# Substitutions in an antibody Fv against a DUF1456 protein

The target was a DUF1456 domain-containing protein from *Gallibacterium anatis*.

Target sequence: MSYKKTKNEIFGSLLFLTDIVYNEEILIDLLHQAGYENITKSKIRNWRKKDSGSFVPDFVLEVLLTFLFNLKKKNREKFSVLEVSEKSLD

Starting VH and VL, each numbered sequentially: VH: EVQLVQSGAEVKKPGESLKISCKGSGYSDTSDLIGWVRQMPGKGLEWMGYILIIDSLTRYSEKFKVQVTISADKSISTAYLQWSSLKASDTAMYYCAREYDSDEMLQPFAVWGQGTLVTVSS VL: DIVMTQTPLSLSVTPGQPASISCRSSQSLLRPGVGNYLHWYLQKPGQSPQLLIYEASNRASGVPDRFSGSGSGTDFTLKISRVEAEDVGVYYCMQTLQLPLTFGQGTKVEIK

Structure prediction before any mutation:
Amino acid sequence: MSYKKTKNEIFGSLLFLTDIVYNEEILIDLLHQAGYENITKSKIRNWRKKDSGSFVPDFVLEVLLTFLFNLKKKNREKFSVLEVSEKSLD
Amino acid sequence: EVQLVQSGAEVKKPGESLKISCKGSGYSDTSDLIGWVRQMPGKGLEWMGYILIIDSLTRYSEKFKVQVTISADKSISTAYLQWSSLKASDTAMYYCAREYDSDEMLQPFAVWGQGTLVTVSS
Amino acid sequence: DIVMTQTPLSLSVTPGQPASISCRSSQSLLRPGVGNYLHWYLQKPGQSPQLLIYEASNRASGVPDRFSGSGSGTDFTLKISRVEAEDVGVYYCMQTLQLPLTFGQGTKVEIK
């Protein structure tokens, strides 16, 4: 039996692929830069849960996808959250 | 209650292959991120890599990237650590570990398996 | 790689006395406005490691309040206010700021 990935499952995958799964505040900073201010650690945690009743908003996925594509564009051999976060915030 | 149960101790000869397992049980939310940690006899802890079980996406410590393969079977909530050709220097205890997700913070490596002792000798 | 250095490597403590373990990182583990990506673990003899302290100062569930963590940036301390027999084992610090995740070399705590 095969199931579609939910948006919350896609969110978890994107956190992993950007290497920020242990550094959630990087996502909060990215969202603040994009103009979205009411994002808490608690909201991010609920978006990682399949049965939380809270679905990750599309704009969060858009920000994460943009971040991931910028990582791939700038440095294909180095994929470091610390290096990318410093460059992105500058 | 989330638990990690690992496969049993292994005694092997150099050159043999081996695949050990780490099975999660109890309630586990959206994404299981399972890390593998090596402890050589009388030595400290070394992070080997981790895997996101739902997608089988992996990251490795550079030291272990060529030596082992980390994989998963999401249908049974199980992660694997595998060698194609064991060496005597692979003799160690191998732990799996995962995070605990509290309302406030992710607690890294808060849940540990019991360990799998791998002994490689001629 | 972020190198984690623990001192001392071994510690003998009289029961009921305090103990203090230091962990120093080769790079700052502080993300301003967030906290420190430094965690402490205890491995009792013959057991798997267990989480004691996460993000430098927060006790994990079920950890006695005699354990406390402090420090910021590159210098961190784990304190046991009154050492008990069940506190024997090897203590490790670990950082999660960047890959690869790295542990300190461990501090063995014994009762004398």

All structures, and all gains, losses and neutral effects, were computational estimates rather than measurements.

## Round 1

VH M105E was predicted to be neutral for binding. Neither methionine nor glutamate at this CDR-H3 position gave a reliable pose, so contacts could not be compared. The starting design remained the parent sequence.

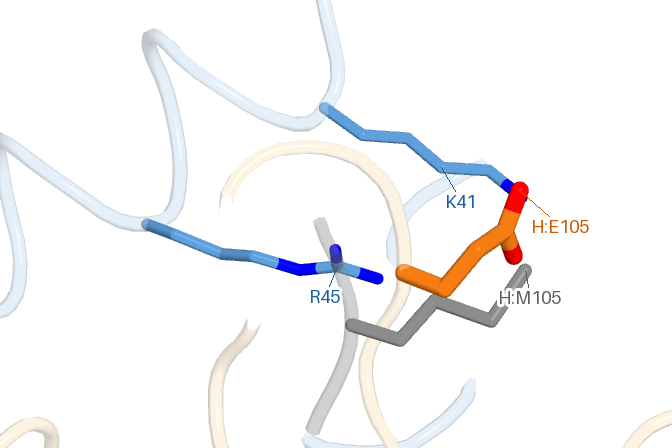
VH M105E with target Lys41 and Arg45 (old side chain gray, new orange, target blue). These views use one predicted model apiece and draw its polar contacts as dashes; the text follows the consensus of the predictions, so the two can differ.

## Round 2

VL P32N greatly strengthened predicted binding. The Fv now adopted a defined pose, with Asn32 of CDR-L1 lying against target Asp29 and hydrogen bonding to it. Asparagine supplies donors that proline lacks, and may also have freed the loop backbone. This variant became the parent sequence.

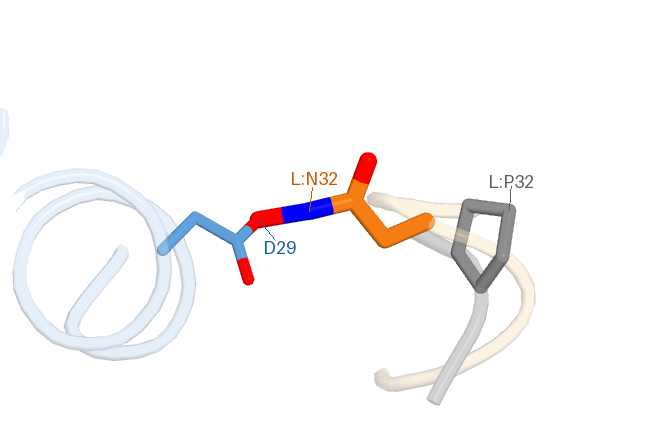
VL P32N with target Asp29, the earlier binder superimposed on the new pose.

## Round 3

The modelled interface for VH F109Y was worse than that of the parent sequence. Either ring in CDR-H3 only grazed target Tyr22. However, VL Tyr37 lost its packing against target Glu25, and VL Thr96 its backbone hydrogen bond to target Asn23, suggesting that the added hydroxyl acted indirectly.

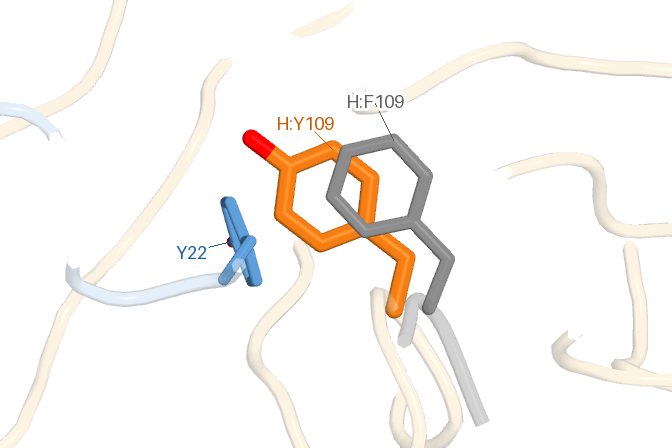
VH F109Y with target Tyr22.

## Round 4

The computed interaction between the target and the VH D29E+L106F variant suffered. In CDR-H1, Asp29 had rested against target Lys49 and Asp51 and shared a backbone hydrogen bond with Lys50; the longer glutamate scarcely reached Lys49. VH Phe106 kept leucine's contact with target Tyr22 and added Arg45 and Arg48, apparently without offsetting that loss.

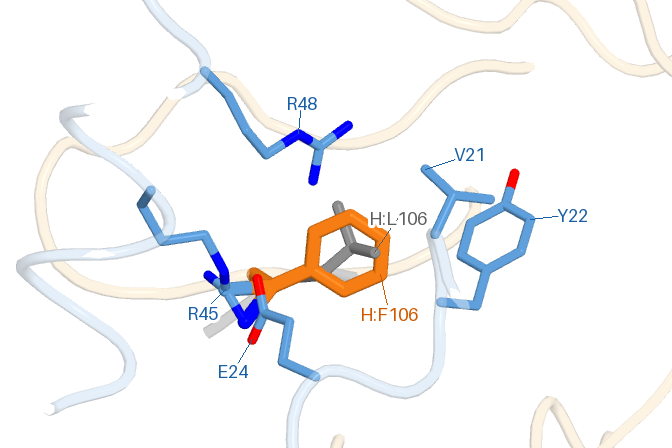
VH L106F with target Tyr22, Arg45 and Arg48.

## Round 5

Judged against the parent sequence, VH E104Y+L106Y conferred diminished predicted binding. VH Glu104 had made a backbone hydrogen bond to target Arg45, while VH Leu106 lay against target Tyr22. The variant could not be placed reliably, perhaps because two bulky rings fitted poorly in CDR-H3.

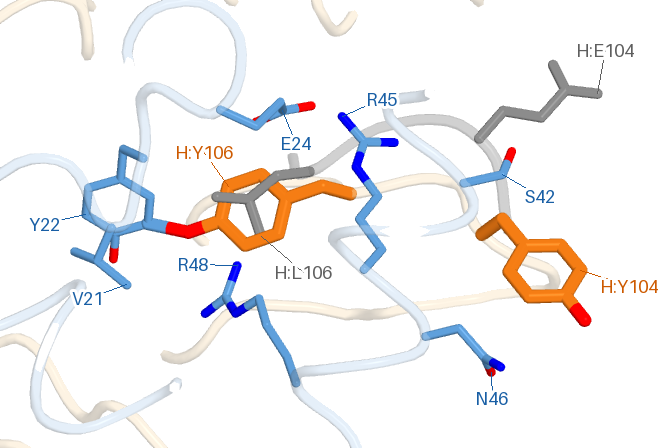
VH E104Y+L106Y with target Tyr22, Arg45 and Arg48.

## Round 6

The predicted effect of VH L52S+D103T was unfavorable. In CDR-H2, Ser52 traded leucine's packing against target Phe16 for a hydrogen bond to Arg48, while VH Thr103 lost aspartate's faint contacts. The pose shifted, breaking the backbone bond between VH Asp29 and target Lys50 and bringing VH Asp32 near target Glu24, a like charge. Reduced hydrophobic cover of Phe16 plausibly contributed.

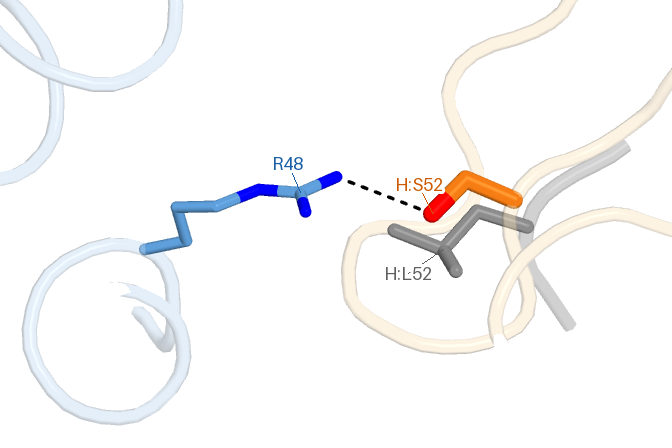
VH L52S with target Arg48, the earlier binder superimposed on the new pose.

## Round 7

VH D55P greatly weakened predicted binding. Asp55 of CDR-H2 had formed a salt bridge with target Lys5 and a hydrogen bond with Ser13. Proline's side chain can do neither and constrains the backbone, and either shortcoming could explain why no dependable pose remained.

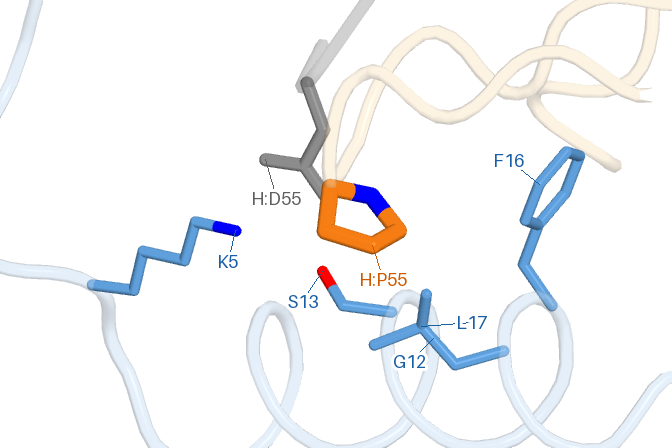
VH D55P superimposed on the earlier pose, with target Lys5, Ser13 and Phe16.

## Round 8

For VL Y37T, the modelled interface fell short of that of the parent sequence. The CDR-L1 tyrosine had lain against target Asn23 and Glu25, whereas threonine, probably too short, only brushed Asn23. Elsewhere, VH Thr30 gained contacts, but VH Asp101 lost its salt bridge to target Arg48.

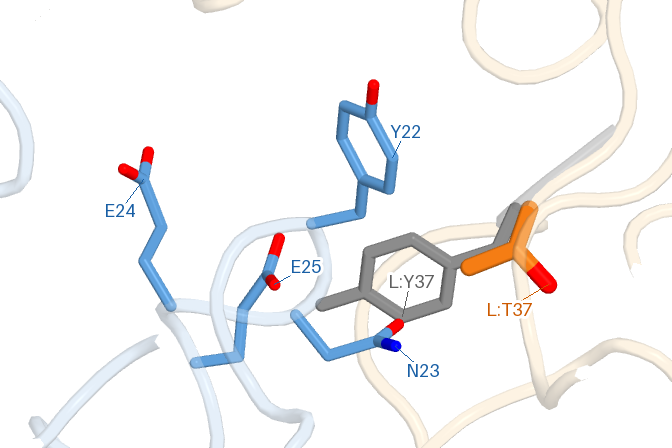
VL Y37T with target Asn23 and Glu25.

## Round 9

With VH R59T + VL Y37T, the predicted interaction suffered. Arg59 of CDR-H2 had covered target Phe16, hydrogen bonded to the Leu17 backbone and paired with Asp19. Threonine retained only a glancing contact with Phe16, and VL Thr37 again lost tyrosine's packing. Because Y37T was unfavorable alone, the cost of R59T remained uncertain.

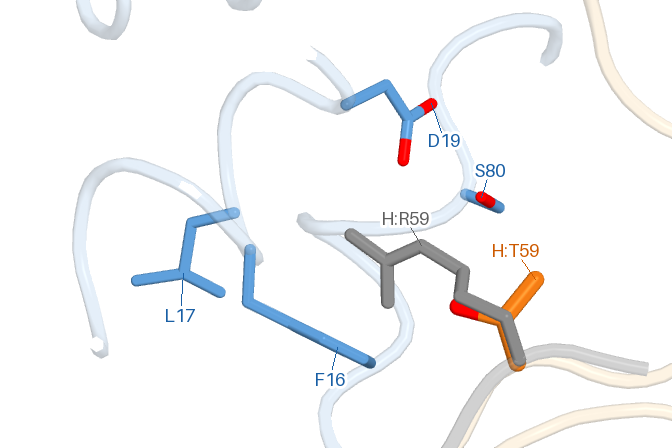
VH R59T with target Phe16, Leu17 and Asp19.

## Round 10

Relative to the parent sequence, VH F109I + VL E55W conferred much poorer predicted binding, with no reliable pose. VH Phe109 had hardly met the target, but Glu55 of CDR-L2 had formed a salt bridge with target Lys41. Replacing that charge with a bulky indole was a plausible cause, although it was not tested alone.

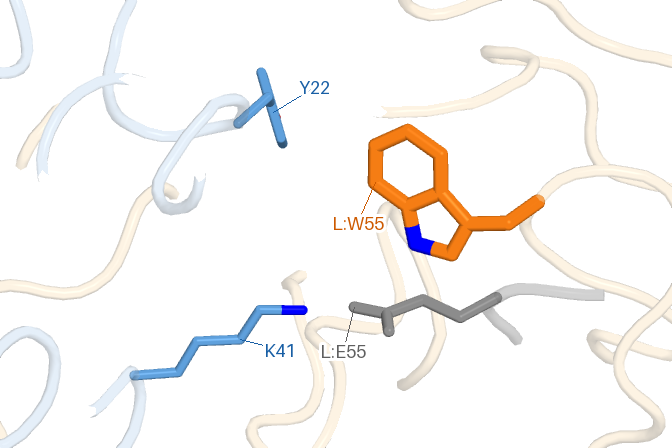
VL E55W with target Tyr22 and Lys41.

## Round 11

VH L52D+D101L was computed to be unfavorable for binding. In CDR-H3, Leu101 still touched target Arg45 and Arg48 but could not reproduce aspartate's salt bridges to them. VH Asp52 stayed against target Phe16, placing a charge on a nonpolar ring. Both positions thus kept contact, but with apparently less suitable chemistry.

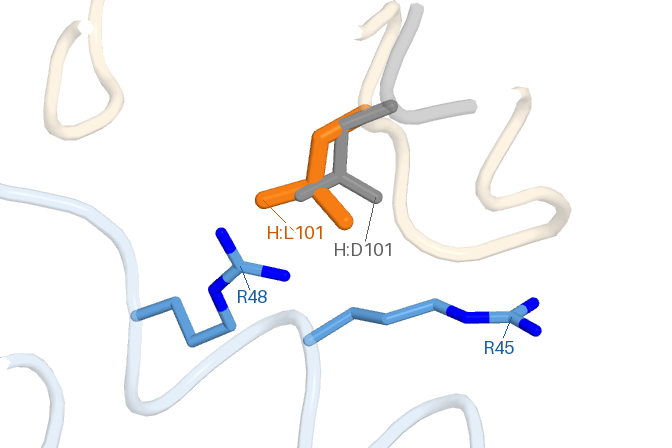
VH D101L with target Arg45 and Arg48.

## Round 12

VL T96V+L101H weakened predicted binding. In CDR-L3, Val96 preserved threonine's packing against target Tyr22 and backbone hydrogen bond to Asn23, while VL His101, like leucine, only skimmed Tyr22. These local contacts did not explain the result, though the salt bridge between VH Asp101 and target Arg48 disappeared.

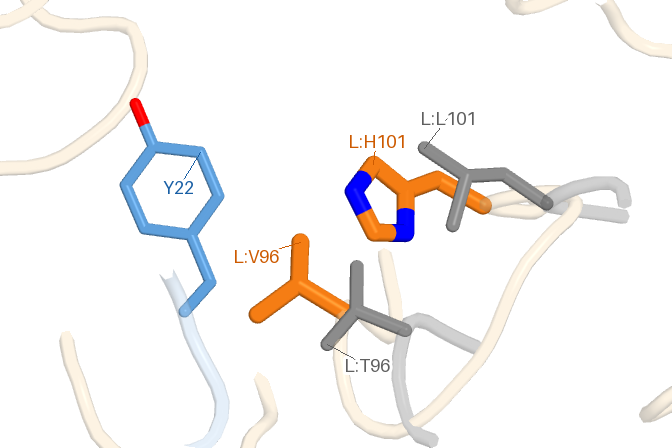
VL T96V+L101H with target Tyr22.

## Round 13

The modelled interface for VH S56D + VL E55D was far worse than that of the parent sequence, and the pose became uncertain. VH Ser56 had only marginal contact with target Lys87. VL Asp55 kept glutamate's charge but may have been too short to pair with target Lys41; the extra acid in CDR-H2 could also have been responsible.

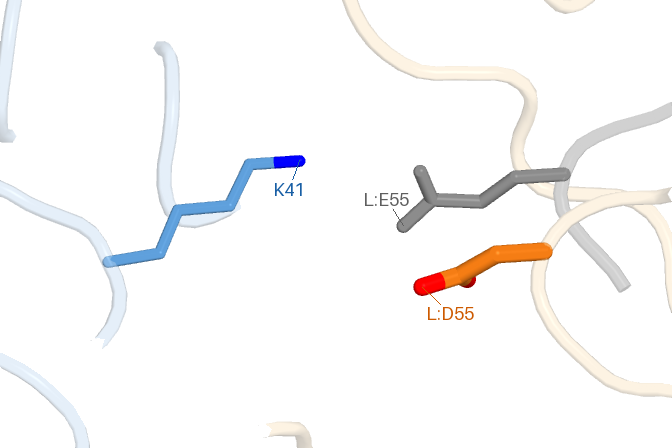
VL E55D with target Lys41.

## Round 14

The computed interaction of the VH Y50W+F109Y variant with the target suffered. Trp50 in CDR-H2 added target Val21 to tyrosine's contacts with Phe16 and Tyr22, but VH Asp101 lost its bridge to target Arg48. VH Tyr109 remained peripheral and had been unfavorable alone, so tryptophan could not be assigned the blame.

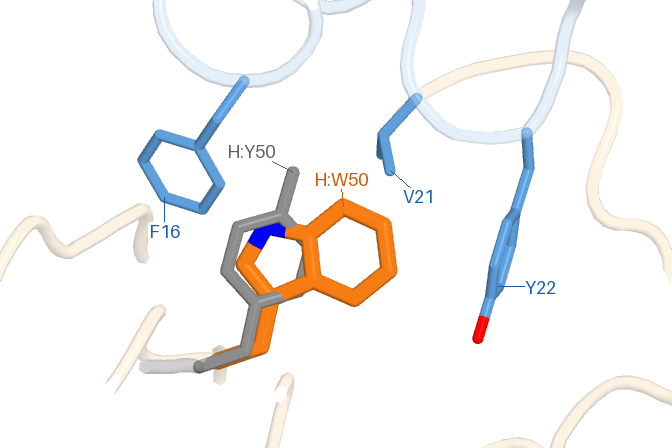
VH Y50W with target Phe16, Val21 and Tyr22.

## Round 15

Judged against the parent sequence, VH I54D + VL R31Y conferred improved predicted binding. In CDR-H2, Ile54 had pressed a nonpolar side chain against target Glu9, whereas aspartate formed a salt bridge with target Lys50. In CDR-L1, Tyr31 kept arginine's packing against target Glu25 and Ile26 and added packing and a hydrogen bond with target Asp29. Either substitution could have helped, and both were carried forward.

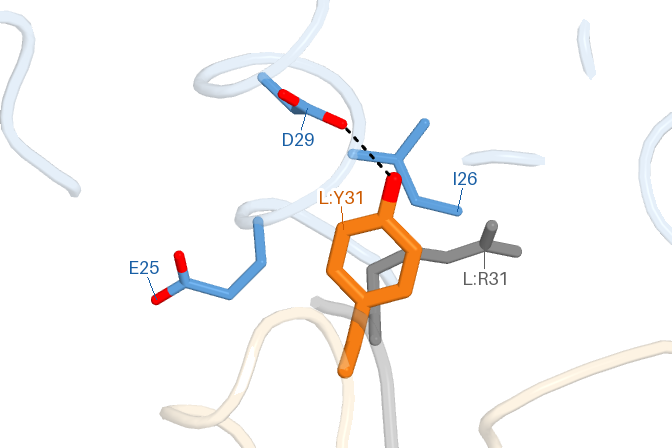
VL R31Y with target Glu25, Ile26 and Asp29.

## Round 16

The predicted effect of VH M105S + VL G35V was favorable. VH Ser105, like methionine, hardly touched target Arg45. In CDR-L1, Val35 settled against target Glu25, which glycine had only grazed, and VH Leu106 gained contact with target Glu24.

This packing may have outweighed the loss of the VL Tyr37 packing against Glu25 and of salt bridges from VH Glu99 to target Arg48 and VL Glu55 to target Lys41. Both substitutions entered the parent sequence.

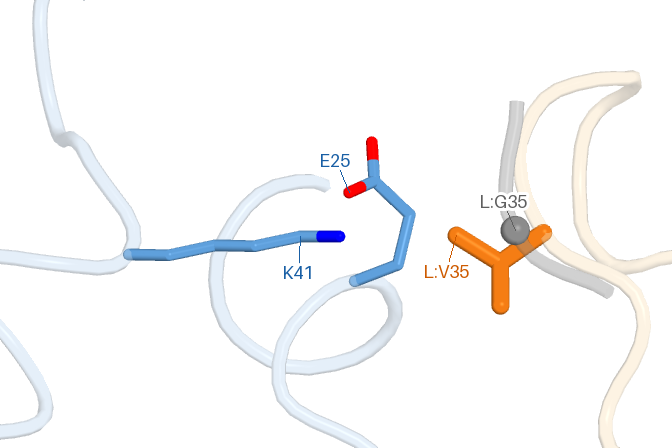
VL G35V with target Glu25 and Lys41.

## Round 17

VH D29E+S105T left predicted binding essentially as it was. VH Glu29 gave up aspartate's hydrogen bonds to target Asp51 and Ser52, but escaped the nearby charge of Asp51 and formed a salt bridge with Lys49, a seemingly even exchange. VH Thr105 remained at the margin of target Arg45. The parent sequence was retained.

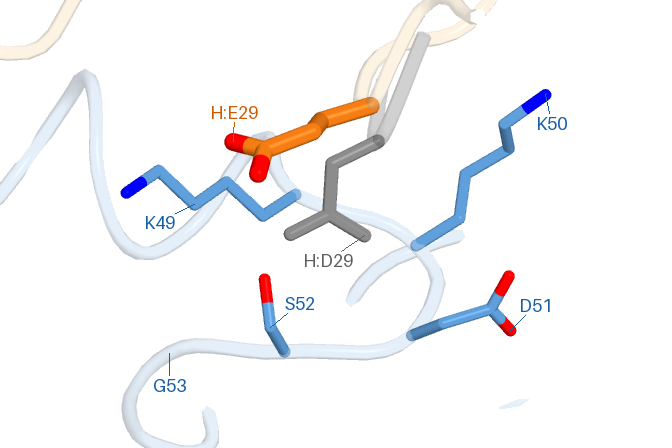
VH D29E with the target loop from Lys49 to Gly53.

## Round 18

The modelled interface for VH D103A+L106F was about equal to that of the parent sequence. VH Ala103 kept the backbone hydrogen bond to target Arg45 but lost the salt bridge to Lys49. VH Phe106 stayed against target Tyr22 and exchanged Glu24 for Arg48, possibly compensating. Neither substitution was kept.

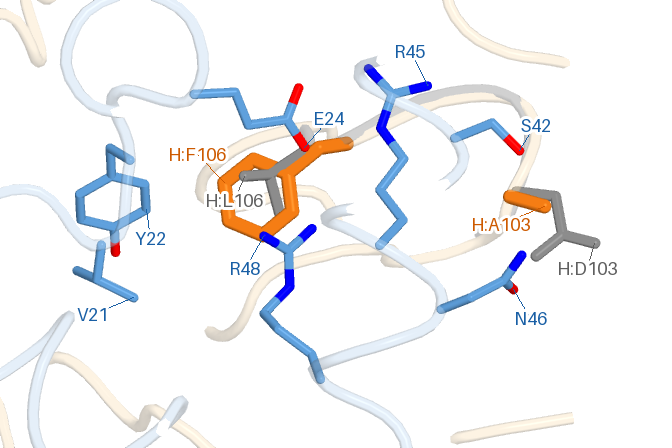
VH D103A+L106F with target Tyr22, Glu24, Arg45 and Arg48.

## The design and its lessons

The best design came from round 16 and carried VH I54D+M105S and VL R31Y+P32N+G35V. Its interface was confidently modelled, and its predicted binding far exceeded that of the starting design.

Its sequence: VH: EVQLVQSGAEVKKPGESLKISCKGSGYSDTSDLIGWVRQMPGKGLEWMGYILIDDSLTRYSEKFKVQVTISADKSISTAYLQWSSLKASDTAMYYCAREYDSDESLQPFAVWGQGTLVTVSS VL: DIVMTQTPLSLSVTPGQPASISCRSSQSLLYNGVVNYLHWYLQKPGQSPQLLIYEASNRASGVPDRFSGSGSGTDFTLKISRVEAEDVGVYYCMQTLQLPLTFGQGTKVEIK

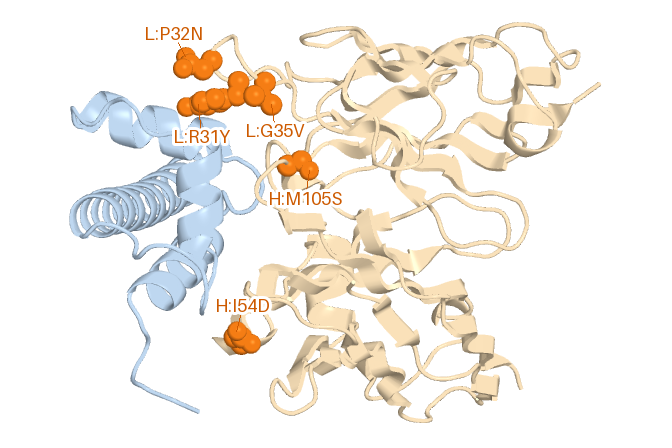
The whole complex, with the target pale blue, the binder pale orange and substituted side chains as orange spheres.

The predictions favored hydrophobic and aromatic cover for target Phe16, Leu17, Val21 and Tyr22, supplied by VH Leu33, Tyr50, Leu52, Leu57, Leu106 and Pro108. Around this patch they favored complementary charges: VH Asp54, Asp55, Asp101 and Asp103 met target Lys50, Lys5, Arg48 and Lys49, respectively, although the last pair appeared replaceable. VH Arg59 paired with target Asp19, and VH Asp29 hydrogen bonded to the target loop from Lys50 to Ser52.

Against the target helix bearing Glu25, Ile26 and Asp29, the models favored uncharged packing and hydrogen bonding from VL Tyr31, Val34, Val35 and Tyr37. They strongly preferred asparagine to proline at VL position 32, although Asn32 was no longer a principal contact in the best design.

The predictions argued against proline at VH position 55, tyrosine at VH 109 and threonine at VL 37. Less directly, paired substitutions warned against removing the charge of VH Asp101 or Arg59, making VH Leu52 polar, and shortening or enlarging VL Glu55.